The target is a dinitrogenase iron-molybdenum cofactor biosynthesis domain-containing protein.

Target sequence: MSTEKFKTAFIAYVPDAEPQRDKCKIETSLYELTSILVKDEDQAIEVCQELVKQGIHSIILCPGFTHKTIGKIIEATGEKVGISVARGDDKSTKIALKAMEEAGWFKEKSKE

Starting nanobody, numbered sequentially along the chain: QVQLVESGGGLVQAGGSLRLSCAASGSIGFIYRMGWYRQAPGKQRELVAAIYSNGYTDYADSVKGRFTISRDNAKNTVYLQMNSLKPGDTAVYYCNLLARNRGEYDRYWGQGTQVTVSS

Backbone model:
């Protein structure tokens, strides 16, 4: 029997994240999931590059990643890892957005 | 830097129609929601209509069936078609954008456009 697990990571944008602190791992006999929070694109790219060095097979990005950022991650990881992006395709997406607003996610940008 | 420019407001008789436009310019990252709020004198600003990144729309109960929000993705422009206008729709209408740009979660407001519905 193979002892090598399928290793994945989930990367989420959180405004106050510190990826060295804000991570966790869930394991079974077949599978590893590492969840890591990042606050910006630079951290996301750095975290993804480090995950490749650690032997990650697949990275799942949260819905807030743009096509431009996804392209940068694919290039930065040398196409050595699978890249997937989570989608919010239904009406329930507004529920999450309202919760983010209430939690203080969004800064007011004055028109001034 | 993102700017929102509204147009299309004005004075209209009750029962009439107006079409508001809001063009977003500048470097815009991921757009979570574009929409319209309104504020009448002495009242709190309220959400009127919103369109989400996945195309889902939401409306205040008071405007359902009369107002339609739409978006032109190529122009980063949102429209509010307002039909069967009532005096109670009189307010300053503000365009609103929720976006994420390079790690910043930002809310932008337009300058507002006055809509006045006369009896």
């Amino acid at each position: 029997m193979s002892t090598e697990k399928f290793k994945t990571a989930f990367i989420a944008y959180v405004p106050d994240a510190e990826p060295q602190r804000d991570k966790c791992k869930i394991e079974t006999s077949l599978y590893e999931l590492t969840s890591i929070l990042v606050k910006d694109e630079d951290q996301a790219i750095e975290v993804c590059q480090e995950l490749v060095k650690q032997g990650i097979h697949s990275i799942i990005l949260c819905p807030g990643f743009t096509h431009k950022t996804i392209g940068k991650i694919i290039e930065a990881t040398g196409e050595k890892v699978g890249i997937s992006v989570a989608r919010g395709d239904d009406k329930s997406t507004k529920i999450a957005l309202k919760a983010m607003e209430e939690a203080g996610w969004f800064k007011e940008k004055s028109k001034e | 830097q993102v700017q929102l420019v509204e147009s299309g407001g004005g004075l209209v008789q009750a029962g009439g129609s107006l079409r508001l436009s809001c063009a977003a310019s500048g470097s815009i990252g991921f757009i979570y929601r574009m929409g319209w709020y309104r504020q009448a004198p002495g009242k709190q600003r309220e959400l009127v209509a919103a369109i989400y990144s996945n195309g889902y729309t939401d409306y205040a109960d008071s405007v359902k069936g009369r107002f339609t929000i739409s978006r032109d993705n190529a122009k980063n422009t949102v429209y509010l078609q307002m039909n069967s206008l009532k005096p109670g729709d009189t307010a300053v209408y503000y365009c609103n954008l929720l976006a994420r740009n390079r790690g910043e979660y930002d809310r932008y407001w337009g300058q507002g456009t006055q809509v006045t519905v006369s009896s």

All structures and binding effects here are computer predictions, not measurements.

Trial 1. Binder Y32 in CDR1 packs against target L97, M100 and F106, while binder R107 in CDR3 forms salt bridges with target E101 and E108. What do Y32L and R107K do?

Result: They are predicted to be harmless, and the starting design remains the parent sequence. The lysine keeps the salt bridges and backbone hydrogen bonds. The leucine makes no lasting contact, suggesting that packing here is dispensable.

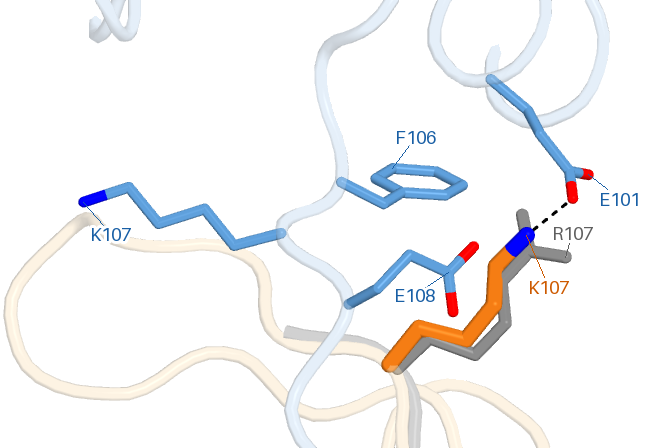
R107K near target E101 and E108, with the old side chain gray, the new one orange and target residues blue. In every panel, a dashed line is a polar contact in that particular model; the text counts only contacts that most of the models share.

Trial 2. Binder F30 in CDR1 rests on target P63, G64 and T66, and binder D106 in CDR3 pairs with target K109. How do F30I and D106L fare?

Result: The modelled interaction is about as strong, so neither is kept. Isoleucine still reaches target G64 and T66. Leucine lies against target K107 and K109, perhaps replacing the salt bridge with packing along their hydrocarbon stems.

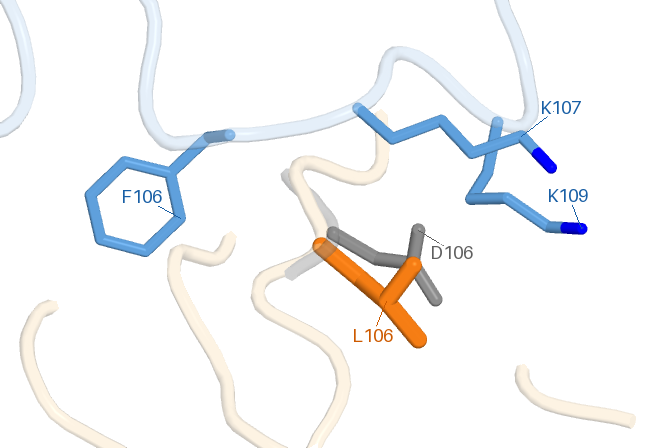
D106L beside target F106, K107 and K109.

Trial 3. Binder N54 in CDR2 hydrogen-bonds to target T93 and the backbone of G88 and D90; binder Y108 in CDR3 leans on target K109. What follows from N54Y and Y108W?

Result: The modelled interface improves, and both changes enter the parent sequence. Tyrosine trades the hydrogen bonds for packing on target R87 and G88, while tryptophan stays on K109. Broader surface contact may help, but neither change can be credited alone.

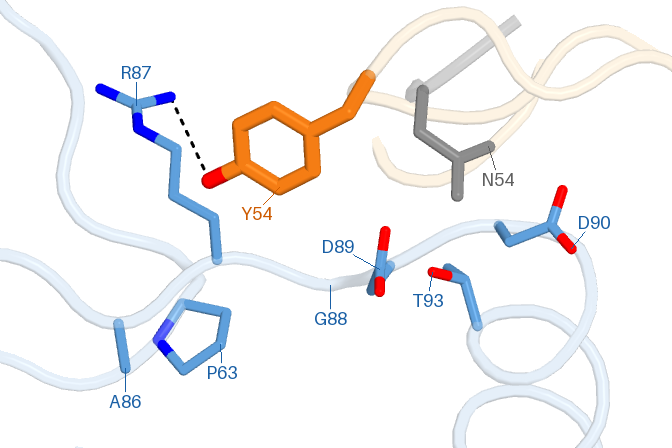
N54Y near target R87, G88, D90 and T93.

Trial 4. In the binder's CDR3, L98 contacts target L97, E101 and F106, and E104 grazes target K107. What about L98K with E104Q?

Result: The calculation disfavors the pair, which is dropped. The glutamine has no steady partner. The lysine bridges to target E101, but binder R33 and R107 lose their bridges to it, so the new charge probably competes with existing ones.

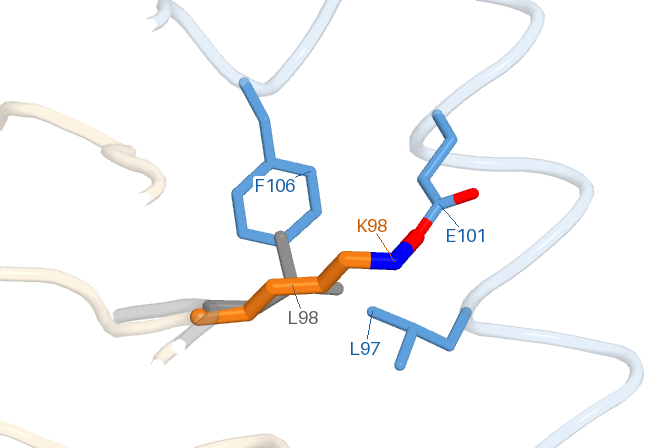
L98K among target L97, E101 and F106.

Trial 5. Binder Y52 in CDR2 lies against target T93, K94 and L97, and binder D106 now packs on target K109. How do Y52S and D106N compare?

Result: The modelled interaction gets weaker, and the parent sequence stands. Asparagine keeps the packing and adds a hydrogen bond to the target K107 backbone. Serine loses touch with the target helix, the likelier cost.

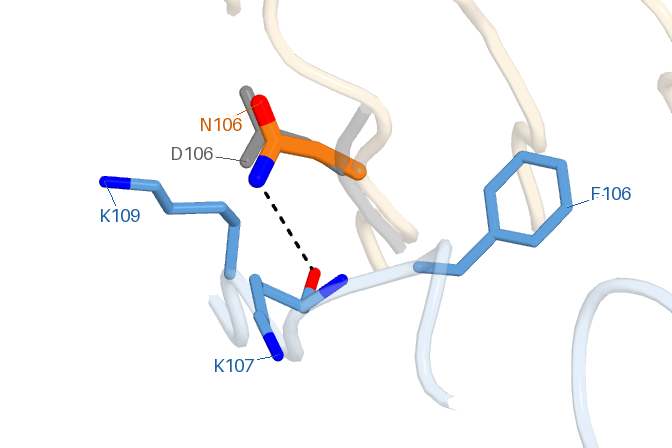
D106N beside target F106, K107 and K109.

Trial 6. Binder L98 and R107 both contact target E101, by packing and by charge respectively. What happens with L98D and R107Y?

Result: The modelled interface deteriorates sharply, and both are discarded. No reliable pose emerges, so contacts cannot explain it. Plausibly, adding a negative charge and removing a positive one suits this acidic patch poorly.

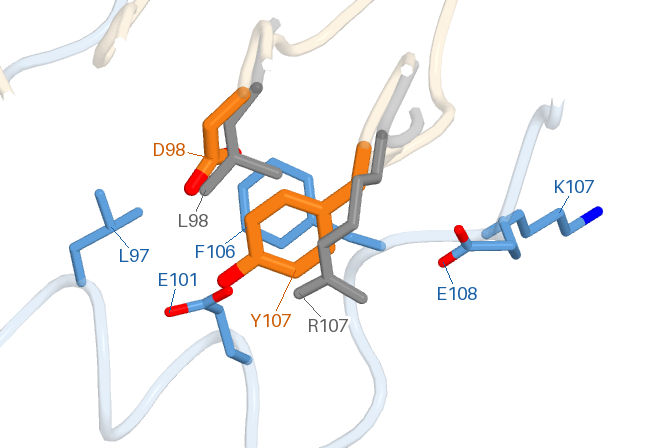
R107Y and L98D laid onto the parent's pose, near target L97, E101, F106 and E108.

Trial 7. Binder Y32 and Y52 both touch target L97. What is the effect of Y32F and Y52W?

Result: Together they are predicted to be harmful and are not kept. Phenylalanine holds target L97 and F106, and tryptophan reaches target K94, L97 and K98. Binder R33 and L98 slip off target L97, so the larger ring may disturb nearby packing.

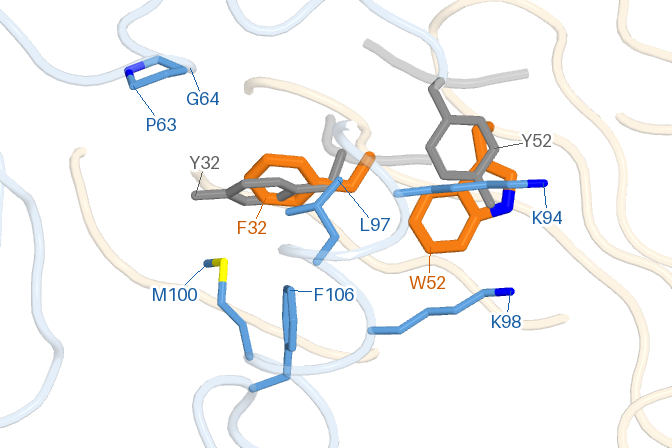
Y52W and Y32F near target K94, L97, K98 and F106.

Trial 8. Binder Y32 meets target L97, M100 and F106, while binder Y54 covers target R87 and G88. Where do Y32H and Y54T lead?

Result: To a weaker modelled interaction, so the parent sequence stays. Histidine retains target L97 and F106, but threonine only brushes target D89, D90 and T93. A short, branched side chain may fit position 54 poorly, though the histidine could contribute.

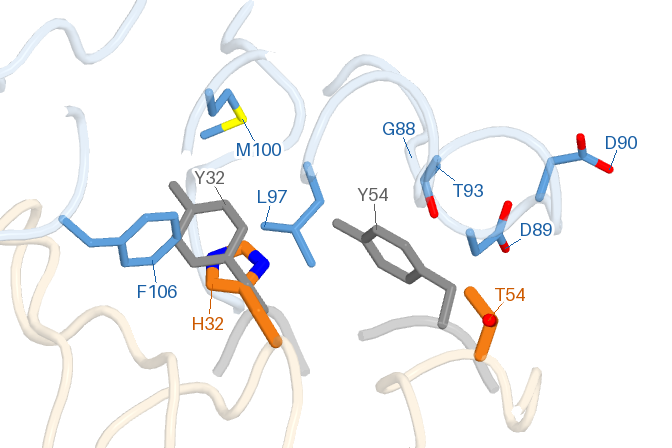
Y32H and Y54T near target D89, D90, T93, L97 and F106.

Trial 9. Binder A99 in CDR3 scarcely reaches target F106, on which binder Y32 packs. How does the calculation treat Y32F with A99Q?

Result: It is indifferent, and neither is adopted. Phenylalanine keeps target L97 and F106, and glutamine stays marginal. This points toward Y52W as the problem in trial 7.

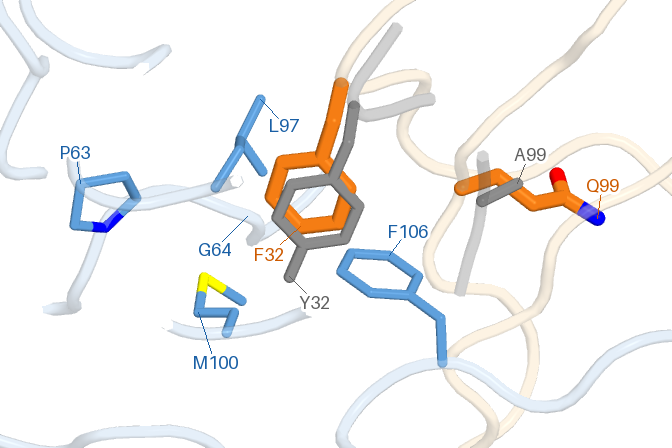
Y32F and A99Q with target L97, M100 and F106.

Trial 10. Binder W108 rests on target K109, and binder Y32 on the nonpolar patch around target M100. What do Y32F and W108Y do?

Result: The modelled interface holds level, leaving the parent sequence unchanged. Both new rings keep their predecessors' contacts, hinting that N54Y mattered more in trial 3.

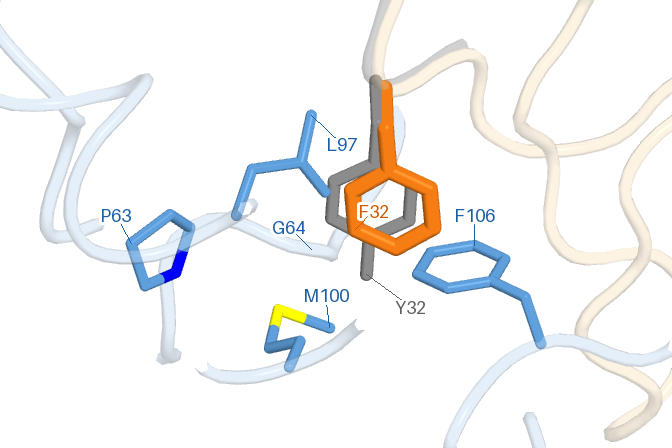
Y32F against target L97, M100 and F106.

Trial 11. Binder R107 bridges target E101 and E108, and binder Y32 packs on target L97, M100 and F106. What if R107K accompanies Y32F?

Result: The pair is predicted to be harmless but is not carried forward. Both positions keep their contacts, so either positive side chain seems to serve at 107.

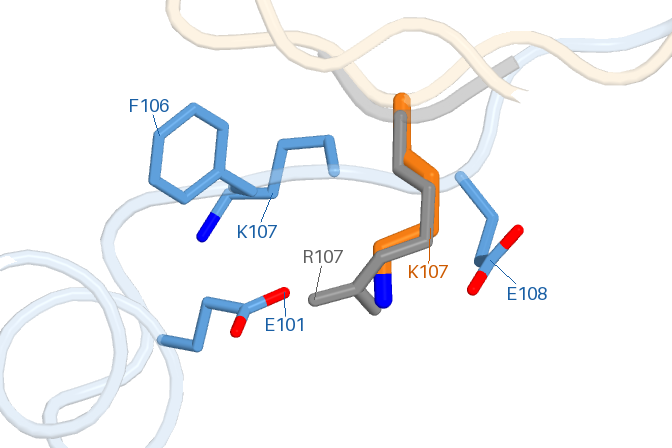
R107K with target E101, F106, K107 and E108.

Trial 12. Binder Y52 packs on target T93, K94 and L97, and binder D106 on target K109. How do Y52D and D106G fare?

Result: The modelled interaction hardly shifts, and neither is retained. Glycine makes only glancing contact, but aspartate hydrogen-bonds to target T93, and binder E104 gains a salt bridge with target K109. These polar links may offset the lost ring, whereas serine at 52 made none.

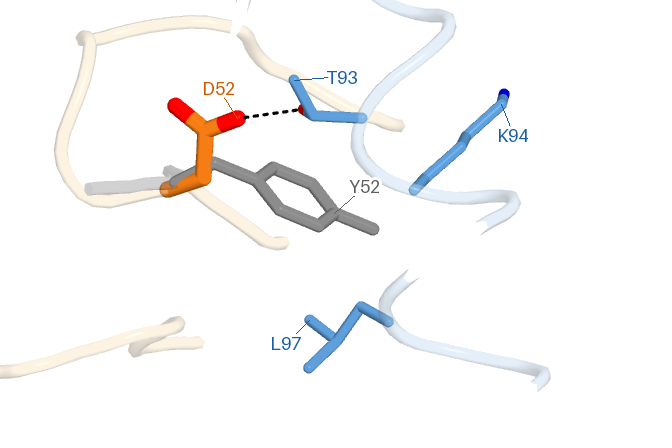
Y52D near target T93, K94 and L97.

Trial 13. Binder D58 in CDR2 forms a salt bridge with target K94, and binder L98 packs on target L97, E101 and F106. What comes of D58Y and L98N?

Result: The calculation strongly disfavors them, and they are dropped. With no trustworthy pose, the cause is uncertain: losing the charge pair, the nonpolar packing or both could be responsible.

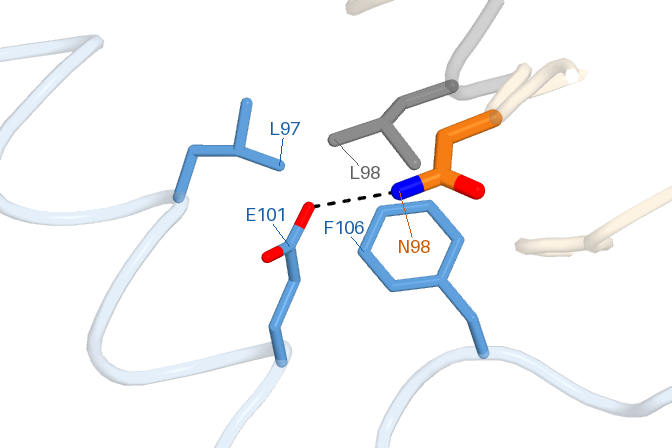
L98N near target L97, E101 and F106.

Trial 14. Binder G103 in CDR3 grazes target K39. Binder R107, besides its salt bridges, makes backbone hydrogen bonds with target K107 and K109. What about G103A and R107P?

Result: The modelled interaction gets far weaker, with no dependable pose, and neither is kept. Proline lacks both the charge and the backbone NH, a likely cause, though alanine might also strain the loop.

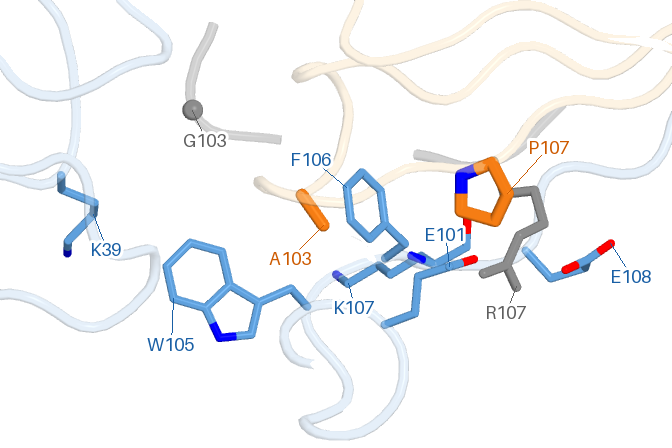
R107P and G103A laid onto the parent's pose, near target K39, E101, K107 and E108.

Trial 15. Binder Y54 lies on target R87 and G88, and binder E104 skims target K107. What do Y54M and E104D do?

Result: The calculation sees little difference, so the parent sequence remains. Methionine lightly touches target R87, G88 and D89, and aspartate has no steady contact. A ring at 54 thus seems optional; contacts do not clearly explain why methionine's pair fares better than threonine's.

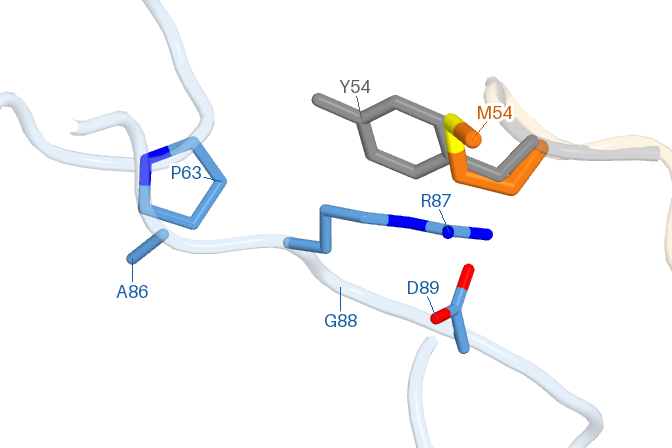
Y54M near target R87, G88 and D89.

Trial 16. Binder R100 in CDR3 packs on target Y13 and hydrogen-bonds to the target G64 backbone; binder D106 touches target K109. How do R100N and D106L fare?

Result: They are predicted to be helpful, and both join the parent sequence. Asparagine stays on target Y13 and leucine on K109. Binder S53 gains a hydrogen bond to target D90, and binder R102 a backbone bond with target E41, suggesting slight reseating. D106L was in a neutral pair in trial 2, which hints at R100N without isolating it.

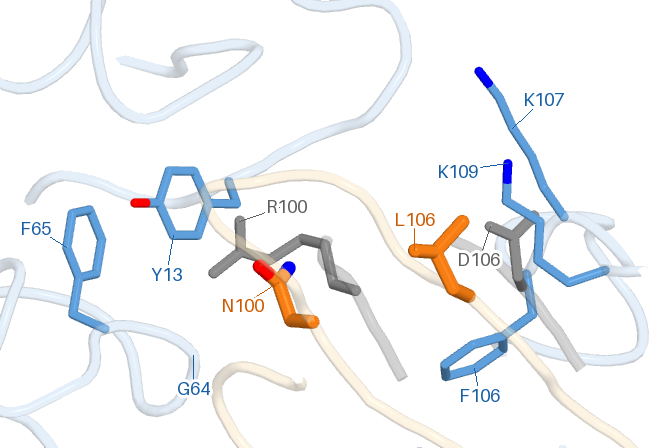
R100N and D106L near target Y13, G64, K107 and K109.

The best design carries N54Y, R100N, D106L and Y108W. Its modelled interface is far better than the starting one, and is predicted with moderate confidence.

Final sequence: QVQLVESGGGLVQAGGSLRLSCAASGSIGFIYRMGWYRQAPGKQRELVAAIYSYGYTDYADSVKGRFTISRDNAKNTVYLQMNSLKPGDTAVYYCNLLANNRGEYLRWWGQGTQVTVSS

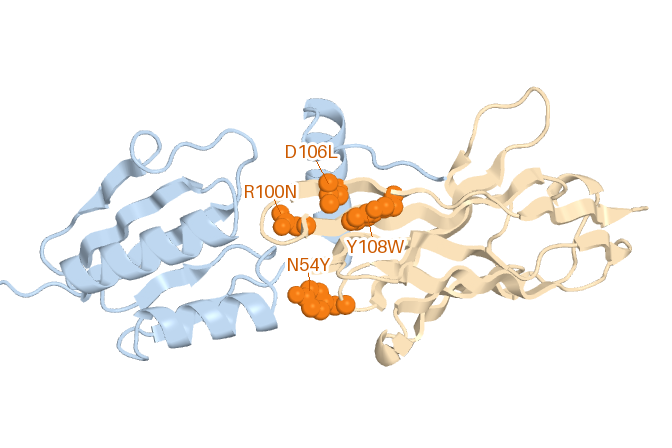
The final complex, target pale blue and binder pale orange, with side chains that differ from the start as orange spheres.

The predictions favor a binder with arginine or lysine at 107, facing target E101 and E108 and bonding through its backbone to target K107 and K109. They also favor leucine at 98 near target F106, and keeping D58 opposite target K94, although these were changed only in pairs. Binder R33, paired with target E101, and Y105, nestled among target Y13, P15, M100, W105 and F106, look important but were never varied.

Along the target's R87 to L97 stretch, the calculation accepts tyrosine or aspartate at binder position 52 and tyrosine or methionine at 54. It favors asparagine at 100 together with leucine at 106, and tolerates either tyrosine or tryptophan at 108 and leucine or phenylalanine at 32. The changes to avoid, each disfavored as part of a pair, are charged or polar residues at 98, tyrosine or proline at 107, tyrosine at 58, serine or tryptophan at 52, and threonine at 54.